# Mutating a minibinder against a peptidase C39-like protein

The target is a bacterial protein containing a peptidase C39-like domain. Its binding site combines a largely hydrophobic helical surface with loops rich in charged residues.

Target sequence: MDKWIKYNPNPKERRVGDCAIRACCKATGRTWNEVFDDLVQIAYRQKDVLSANKVWGEYLADNGYVRYEPDYPMDVYKFCCNFPHGTYVLGLDGHVVTVVDGRFYDTWDSSGKSVIYFWERG

The starting binder, 73 residues with three helices: QKILSPEEKKNRRKLLKYLFQDEYKLLVEEEGEELDEEEEEDIEEFVEDIVEHLEKRLSPEEMKEYVEALINQ

The predicted pose of the binder on its target:
């Protein structure tokens, strides 16, 4: 598949479950450390963990993203095919990934995961 | 307002680390691969970074409120 771009902005390049930080890095162009700082502060204020949908969702809303739900079932691969232009952050079951111009950026091939909702850069 | 002893702060910190470690282990396991010992250590380090970040910015009372809110969810 030519839709997956291997991407890990974590400066330690390790598997730690930081998919929300990674997706927000790609969606905003900020460094892992900058996104980490912002998400932890939002998590404290919301009284939740930084991986919570409402925590990184607030971060995206603050950065000009608008949330939508898909009208019909699709996985990440089909999303990339159907949205060949633009920047989107996809909410998946237990995961999150950013798509830019029809390619998804992730540390592993998450192309088969179902898209529950997505954020579009406004 | 109750001021936590040094021992009570240590126990709260340990509880917070366990809660976070469980969360991030589940997120890594979604990839379908077994965690090995090195990956578990990496998660522990990440969790330590989160807790240290919170401790630098939050008062002991704010940290207590945060941990209690997480437990009661």
């Amino acid at each position: 598949m030519d839709k997956w771009i291997k991407y890990n902005p974590n400066p330690k390049e390790r598997r730690v479950g930081d998919c929300a930080i990674r997706a927000c890095c790609k969606a905003t162009g900020r460094t892992w450390n900058e996104v980490f700082d912002d998400l932890v502060q939002i998590a404290y204020r919301q009284k939740d963990v930084l991986s919570a949908n409402k925590v990184w969702g607030e971060y995206l809303a603050d950065n000009g993203y608008v949330r939508y739900e898909p009208d019909y079932p699709m996985d990440v691969y089909k999303f990339c095919c159907n949205f060949p232009h633009g920047t989107y952050v996809l909410g998946l079951d237990g995961h999150v990934v950013t798509v830019v111009d029809g390619r998804f950026y992730d540390t592993w091939d998450s192309s088969g995961k179902s898209v529950i909702y997505f954020w579009e850069r406004g | 307002q109750k001021i936590l002893s040094p021992e009570e702060k240590k126990n709260r910190r340990k509880l917070l680390k366990y809660l976070f470690q469980d969360e991030y282990k589940l997120l890594v396991e979604e990839e379908g691969e077994e965690l090995d010992e090195e990956e578990e250590e990496d998660i522990e380090e990440f969790v330590e970074d989160i807790v240290e970040h919170l401790e630098k910015r939050l008062s002991p009372e704010e940290m207590k409120e945060y941990v209690e809110a997480l437990i009661n969810q």

Binder helix 2 lays Phe46, Ile50, His53 and Leu54 along a target surface that includes Ile21, Trp32, Phe36 and Val40. Acidic binder residues meet target Lys12, Arg14 and Arg15, while helix 3 lies against target Tyr44, Lys47 and Asp48.

All structures and mutational effects here are inferred from computational predictions, not measured. Each variant is compared with the parent sequence, the best design so far.

## E23Y/A69L

Predicted affinity decreases sharply with E23Y/A69L. Binder Glu23 hydrogen-bonds to target Ser51, whereas tyrosine only rests against Val49 and Ser51. Leucine at binder position 69 keeps alanine's contact with target Lys47. The missing hydrogen bond may contribute, as may a salt bridge lost between binder Asp49 and target Lys12. The starting design remains the parent sequence.

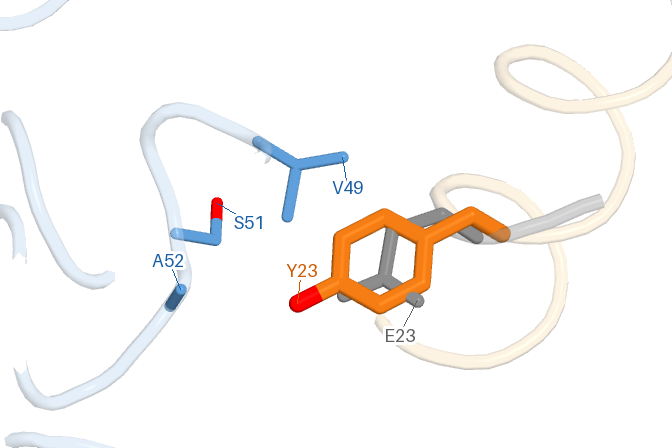
E23Y beside target Val49, Ser51 and Ala52, with the old side chain gray, the new one orange and target residues blue. Dashes in these pictures mark polar contacts in a single prediction; the text follows the consensus of the predictions, so the two can differ.

## Y24Q/E31D/F46I/Y66N

The calculation strongly disfavors Y24Q/E31D/F46I/Y66N and finds no reliable binding arrangement. Three aromatic rings disappear together, including binder Phe46, which nestles among target Val16, Ile21, Trp32 and Phe36. Isoleucine plausibly fills that space less well, although no single mutation can be blamed.

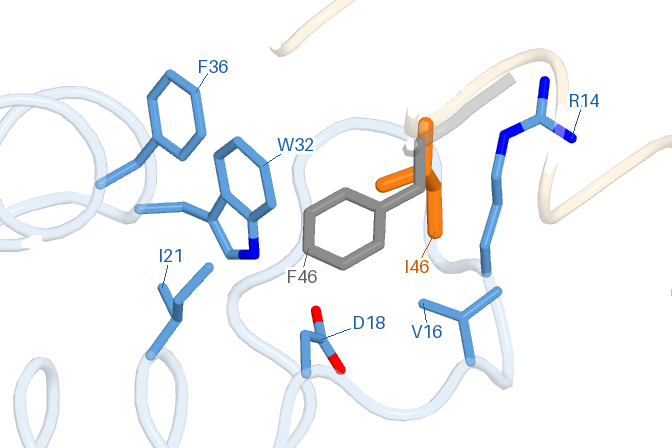
F46I among target Arg14, Val16, Asp18, Ile21, Trp32 and Phe36.

## E31D/F46A/A69S/L70M

E31D/F46A/A69S/L70M brings a large decrease in predicted affinity, leaving the binder's placement uncertain. Alanine offers only a methyl group where binder Phe46 spans several hydrophobic side chains. That loss is a likely cause, though the mutations facing target Arg15, Lys47 and Asp48 may contribute.

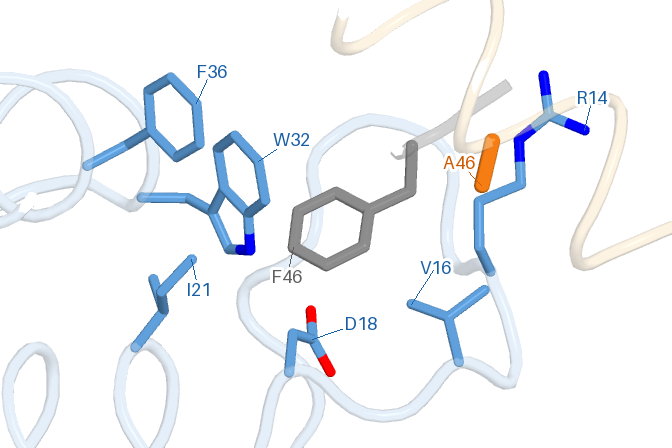
F46A with target Arg14, Val16, Asp18, Ile21, Trp32 and Phe36.

## E33W/E62N

The E33W/E62N variant is disfavored by the calculation. Binder Trp33 lies against target Arg15 but cannot replace glutamate's salt bridge, and the shorter Asn62 scarcely reaches target Tyr44. Binder Glu30 and Glu31 also lose their salt bridges, suggesting a cost from weaker charge pairing.

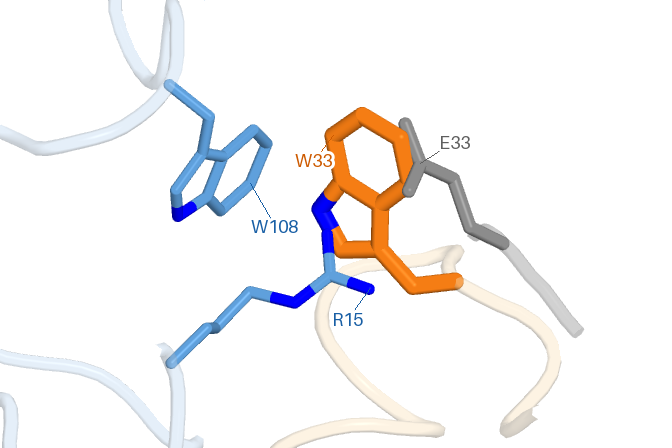
E33W near target Arg15 and Trp108.

## E33S/L58M

With E33S/L58M, predicted affinity decreases. Binder Met58 preserves leucine's contact with target Tyr44, but the small, neutral Ser33 gives up the salt bridge to target Arg15 and finds no lasting partner. That lost pairing is the more evident explanation.

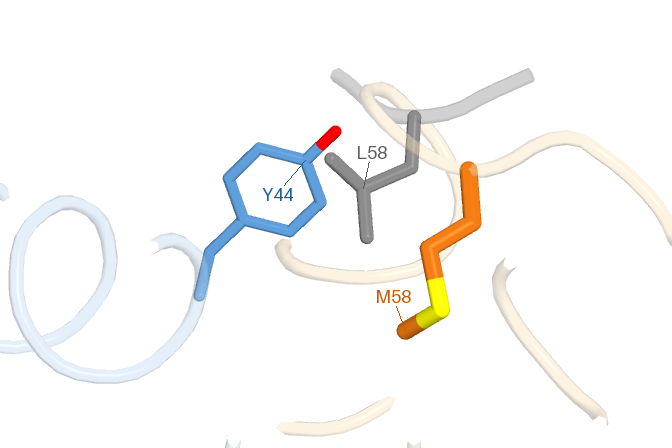
L58M beside target Tyr44.

## V28Q/D49P/L54S/E62P

V28Q/D49P/L54S/E62P is heavily disfavored by the calculation, and no dependable complex emerges. Proline lacks the backbone hydrogen used in helical bonding, so it may disrupt binder helices 2 and 3. Polar side chains also replace binder Val28 and Leu54, the hydrophobic partners of target Val16 and Val40.

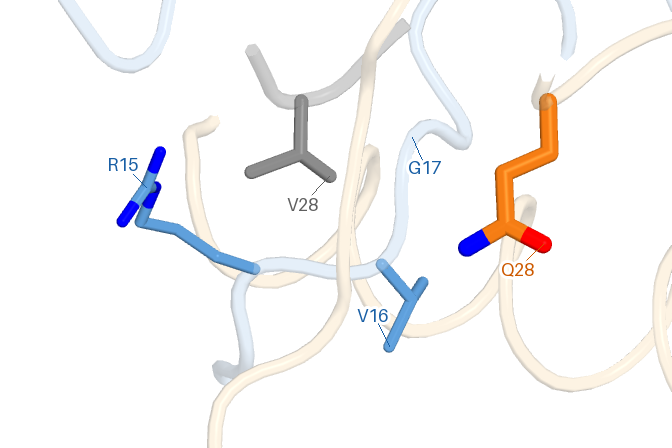
V28Q near target Arg15, Val16 and Gly17, with the variant superimposed on the earlier design's pose.

## L27F/L70T

L27F/L70T leaves predicted affinity about the same. Binder Thr70 adds a hydrogen bond to the backbone of target Lys47, and Phe27 contacts target Arg15 and Val16 instead of Gly17. Different helix 1 residues take over the contacts with target Val49 and Ser51. Gains and losses may balance, and neither mutation is retained.

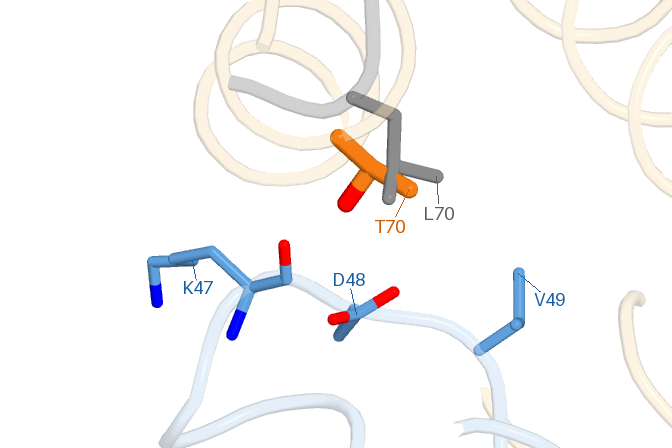
L70T beside target Lys47, Asp48 and Val49.

## E62Q/E68Q

Predicted affinity increases with E62Q/E68Q, which becomes the parent sequence. Binder Gln62 touches target Tyr44 as glutamate does, and position 68 has no stable target contact in either form. Elsewhere, binder Ile50 gains contact with target Val40, while Phe46 loses target Asp18. These contacts do not clearly explain the increase; removing two negative charges from an acidic binder may help.

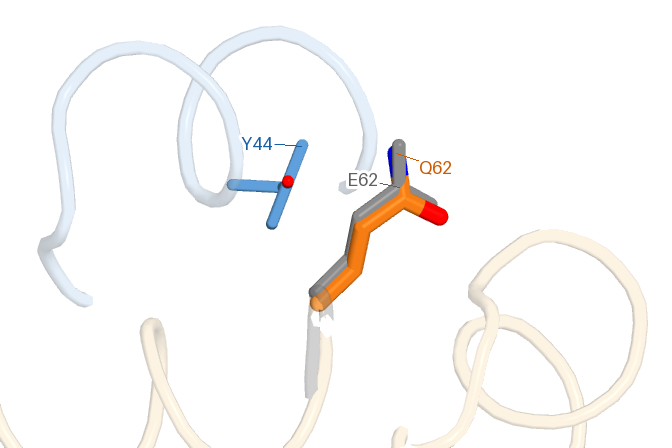
E62Q next to target Tyr44.

## F20L/L35I/E39D/H53F

The calculation favors F20L/L35I/E39D/H53F, and all four mutations join the parent sequence. Binder Phe53 gives up histidine's hydrogen bond to target Asp37 but lies across Phe36, Asp37, Val40 and now Gln41. A nonpolar ring plausibly suits this partly hydrophobic helix face.

Binder Asp39 keeps the salt bridge to target Arg15 and adds packing against it. Binder Leu20 only grazes target Val49, and Ile35 has no consistent target partner. Positions 53 and 39 are thus the likelier contributors, but neither is tested alone.

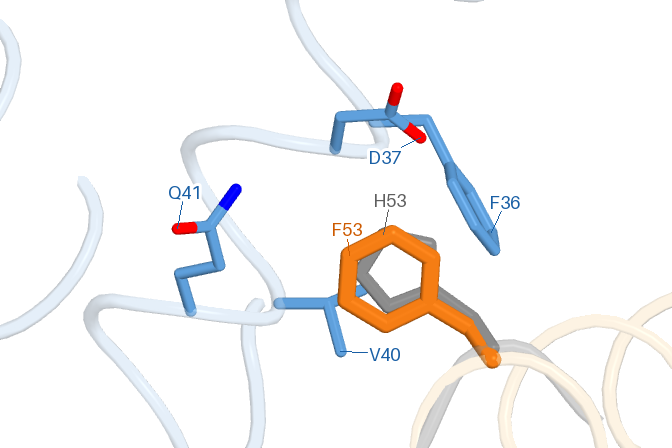
H53F against target Phe36, Asp37, Val40 and Gln41.

## E30V/F46W/I50K/F53L

For E30V/F46W/I50K/F53L, predicted affinity decreases steeply, and the binder cannot be placed reliably. Lysine puts a charge where binder Ile50 meets target Phe36 and Val40, and tryptophan may be too bulky at binder position 46. The variant also removes the Phe53 ring and the acid that pairs with target Lys113, so several causes are possible.

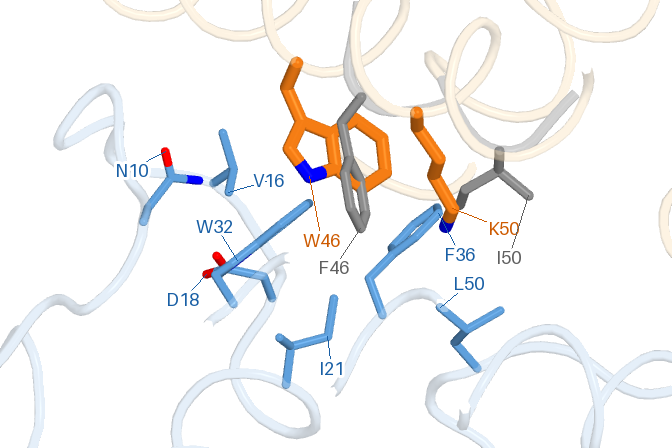
F46W and I50K amid target Asn10, Val16, Asp18, Ile21, Trp32, Phe36 and Leu50.

## D42A/L58I

D42A/L58I is essentially neutral in the calculation and is not carried forward. Binder Ala42 still touches target Arg14, though without a salt bridge. Binder Ile58 maintains contact with target Tyr44, which binder Leu54 now also reaches. Either the bridge contributes little or the added packing compensates.

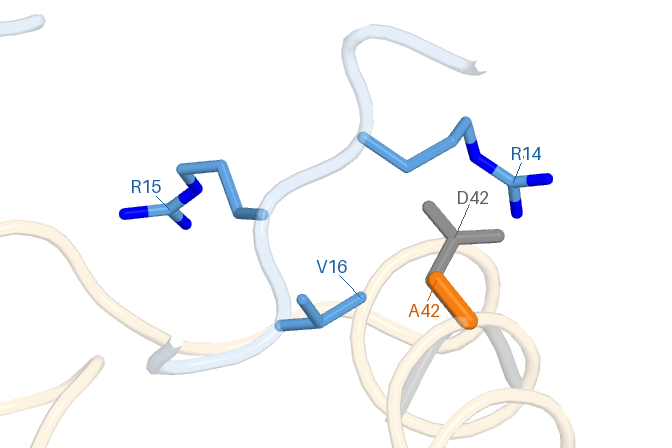
D42A near target Arg14, Arg15 and Val16.

## D36T/D42A

Predicted affinity hardly changes with D36T/D42A, so the parent sequence stands. Binder position 36 makes no persistent target contact, and Ala42 again loses the salt bridge to target Arg14. With no new contact to compensate, this particular bridge appears dispensable.

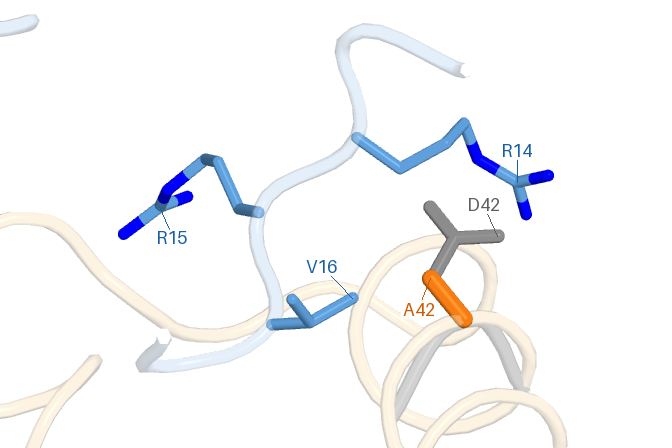
D42A alongside target Arg14, Arg15 and Val16.

## Y24D/E33P/I43S/E45D

Y24D/E33P/I43S/E45D is strongly disfavored by the calculation. Binder Tyr24 covers target Gly17, Leu50 and Ser51, whereas aspartate holds none of them. Binder Ser43 only brushes target Val16, and the shorter Asp45 loses glutamate's salt bridges to target Lys12 and Arg14. New contacts from binder Pro33 to target Arg15 and Trp108 apparently cannot offset these losses.

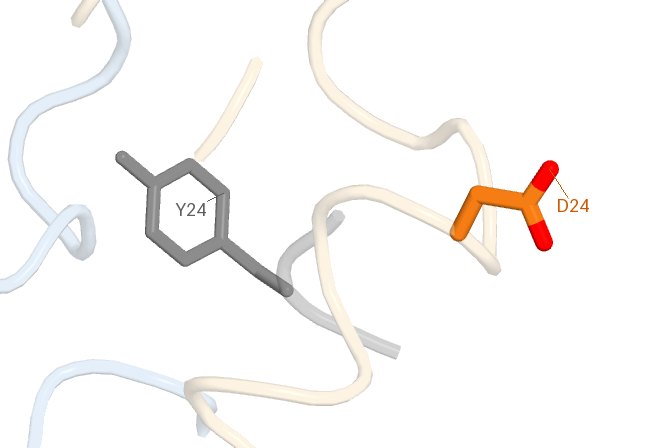
Y24D with the old binder superimposed on the new pose and no target residue close enough to draw.

## I3V/K25Y

The calculation shows no clear preference for I3V/K25Y, and the pair is set aside. Neither binder position steadily engages the target, before or after mutation. Contacts gained elsewhere, including binder Leu20 with target Val49, bring no evident benefit.

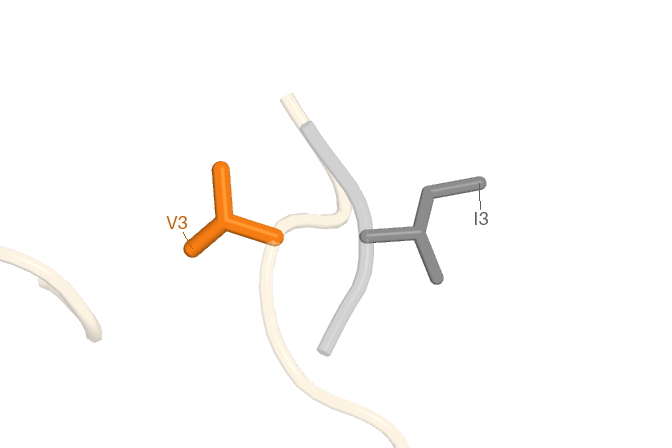
I3V, with no target residue near enough to show.

## D39L/I50L/L54F/L58P

A large decrease in predicted affinity follows D39L/I50L/L54F/L58P, with no trustworthy binding geometry. Binder Leu39 cannot form a salt bridge with target Arg15. Although binder positions 50 and 54 stay hydrophobic, their new shapes may fit poorly around target Phe36 and Val40, and proline may distort the loop facing target Tyr44. These effects cannot be separated.

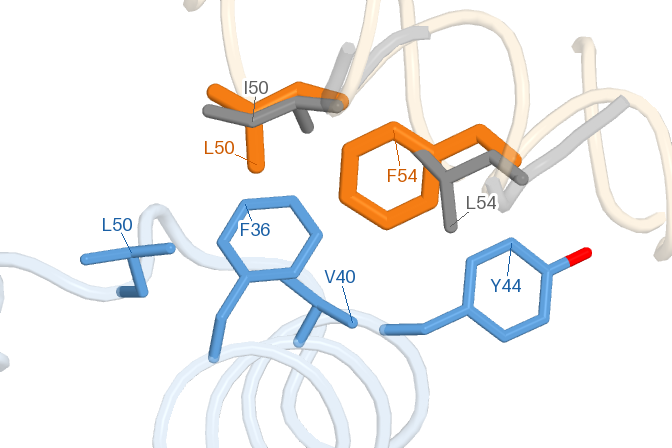
I50L and L54F near target Phe36, Val40, Tyr44 and Leu50.

## E31D/D42E

With E31D/D42E, predicted affinity is roughly unchanged, and the parent sequence is kept. Binder Asp31 still pairs with target Arg15 and touches Trp108. Binder Glu42 retains the bridge to target Arg14 and adds a hydrogen bond to the Arg15 backbone. The tolerance of E31D here suggests that other mutations drive the large decreases in the earlier variants containing it.

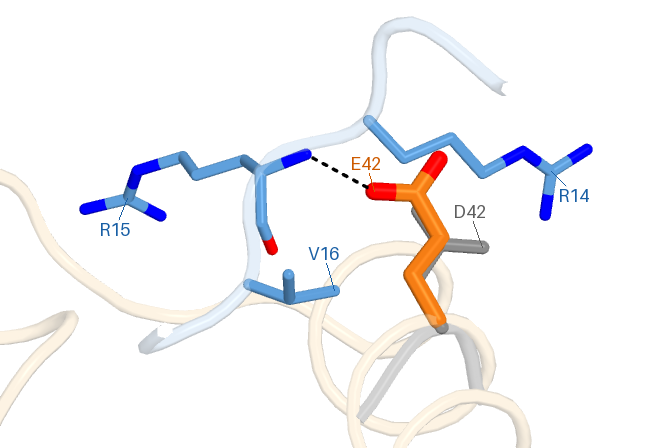
D42E beside target Arg14, Arg15 and Val16.

## E23N/D39Y/D42Q/I43L

The calculation disfavors E23N/D39Y/D42Q/I43L. Binder Asn23 preserves the hydrogen bond to target Ser51, but Tyr39 and Gln42 forfeit the salt bridges to target Arg15 and Arg14. Binder Leu43 barely reaches target Val16, with which binder Val28 also loses contact. Because alanine is tolerated at binder position 42, the changes at 39 and 43 are the likelier causes.

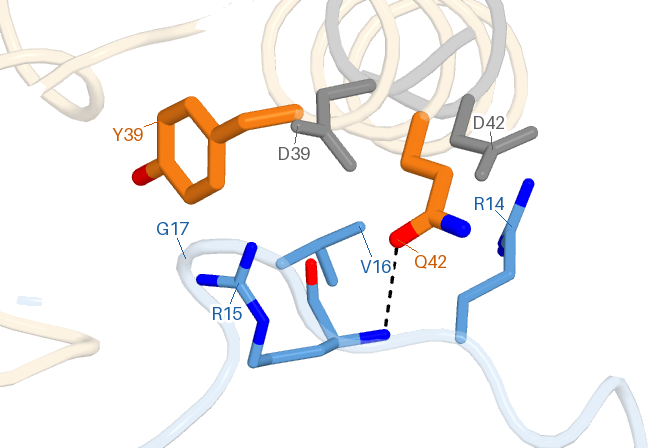
D42Q and D39Y near target Arg14, Arg15, Val16 and Gly17.

## The resulting design

The best design carries F20L/L35I/E39D/H53F/E62Q/E68Q. Its predicted affinity is far higher than the starting binder's, and its interface is modelled with confidence.

Final sequence: QKILSPEEKKNRRKLLKYLLQDEYKLLVEEEGEEIDEEDEEDIEEFVEDIVEFLEKRLSPEQMKEYVQALINQ

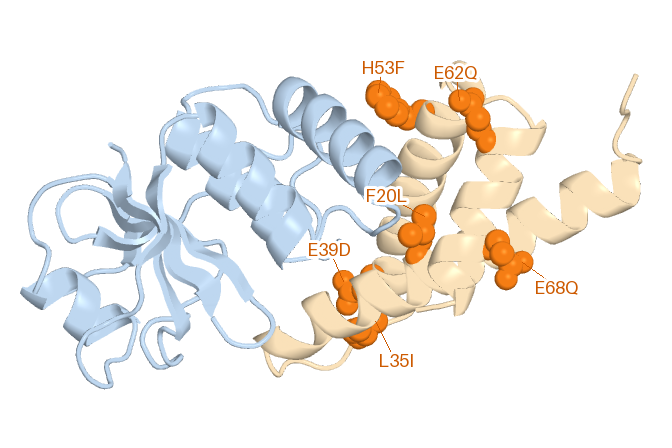
The whole final complex, with the target pale blue, the binder pale orange and side chains that differ from the start as orange spheres.

## What this target wants from a binder

The predictions favor a closely fitted hydrophobic face on binder helix 2. Binder Phe46 meets target Val16, Ile21, Trp32 and Phe36, while binder Ile50, Phe53 and Leu54 cover the area around target Phe36 and Val40. On the flanks, binder Val28 and Ile43 contact target Val16, binder Tyr24 lies against target Gly17 and Leu50, and binder Tyr66 meets target Tyr44 and Lys47.

Around this core, the favored designs keep acids at binder positions 31, 33 and 39 near target Arg15, acids at 45 and 49 near target Lys12, and a hydrogen-bonding side chain at 23 for target Ser51. Negative charge appears unnecessary at binder positions 42, 62 and 68.

Because mutations are tested in groups, each positional preference remains an inference. The predictions argue against resizing binder Phe46, putting charged or small polar residues into the hydrophobic face, introducing proline within helices, and removing the acids around target Arg15.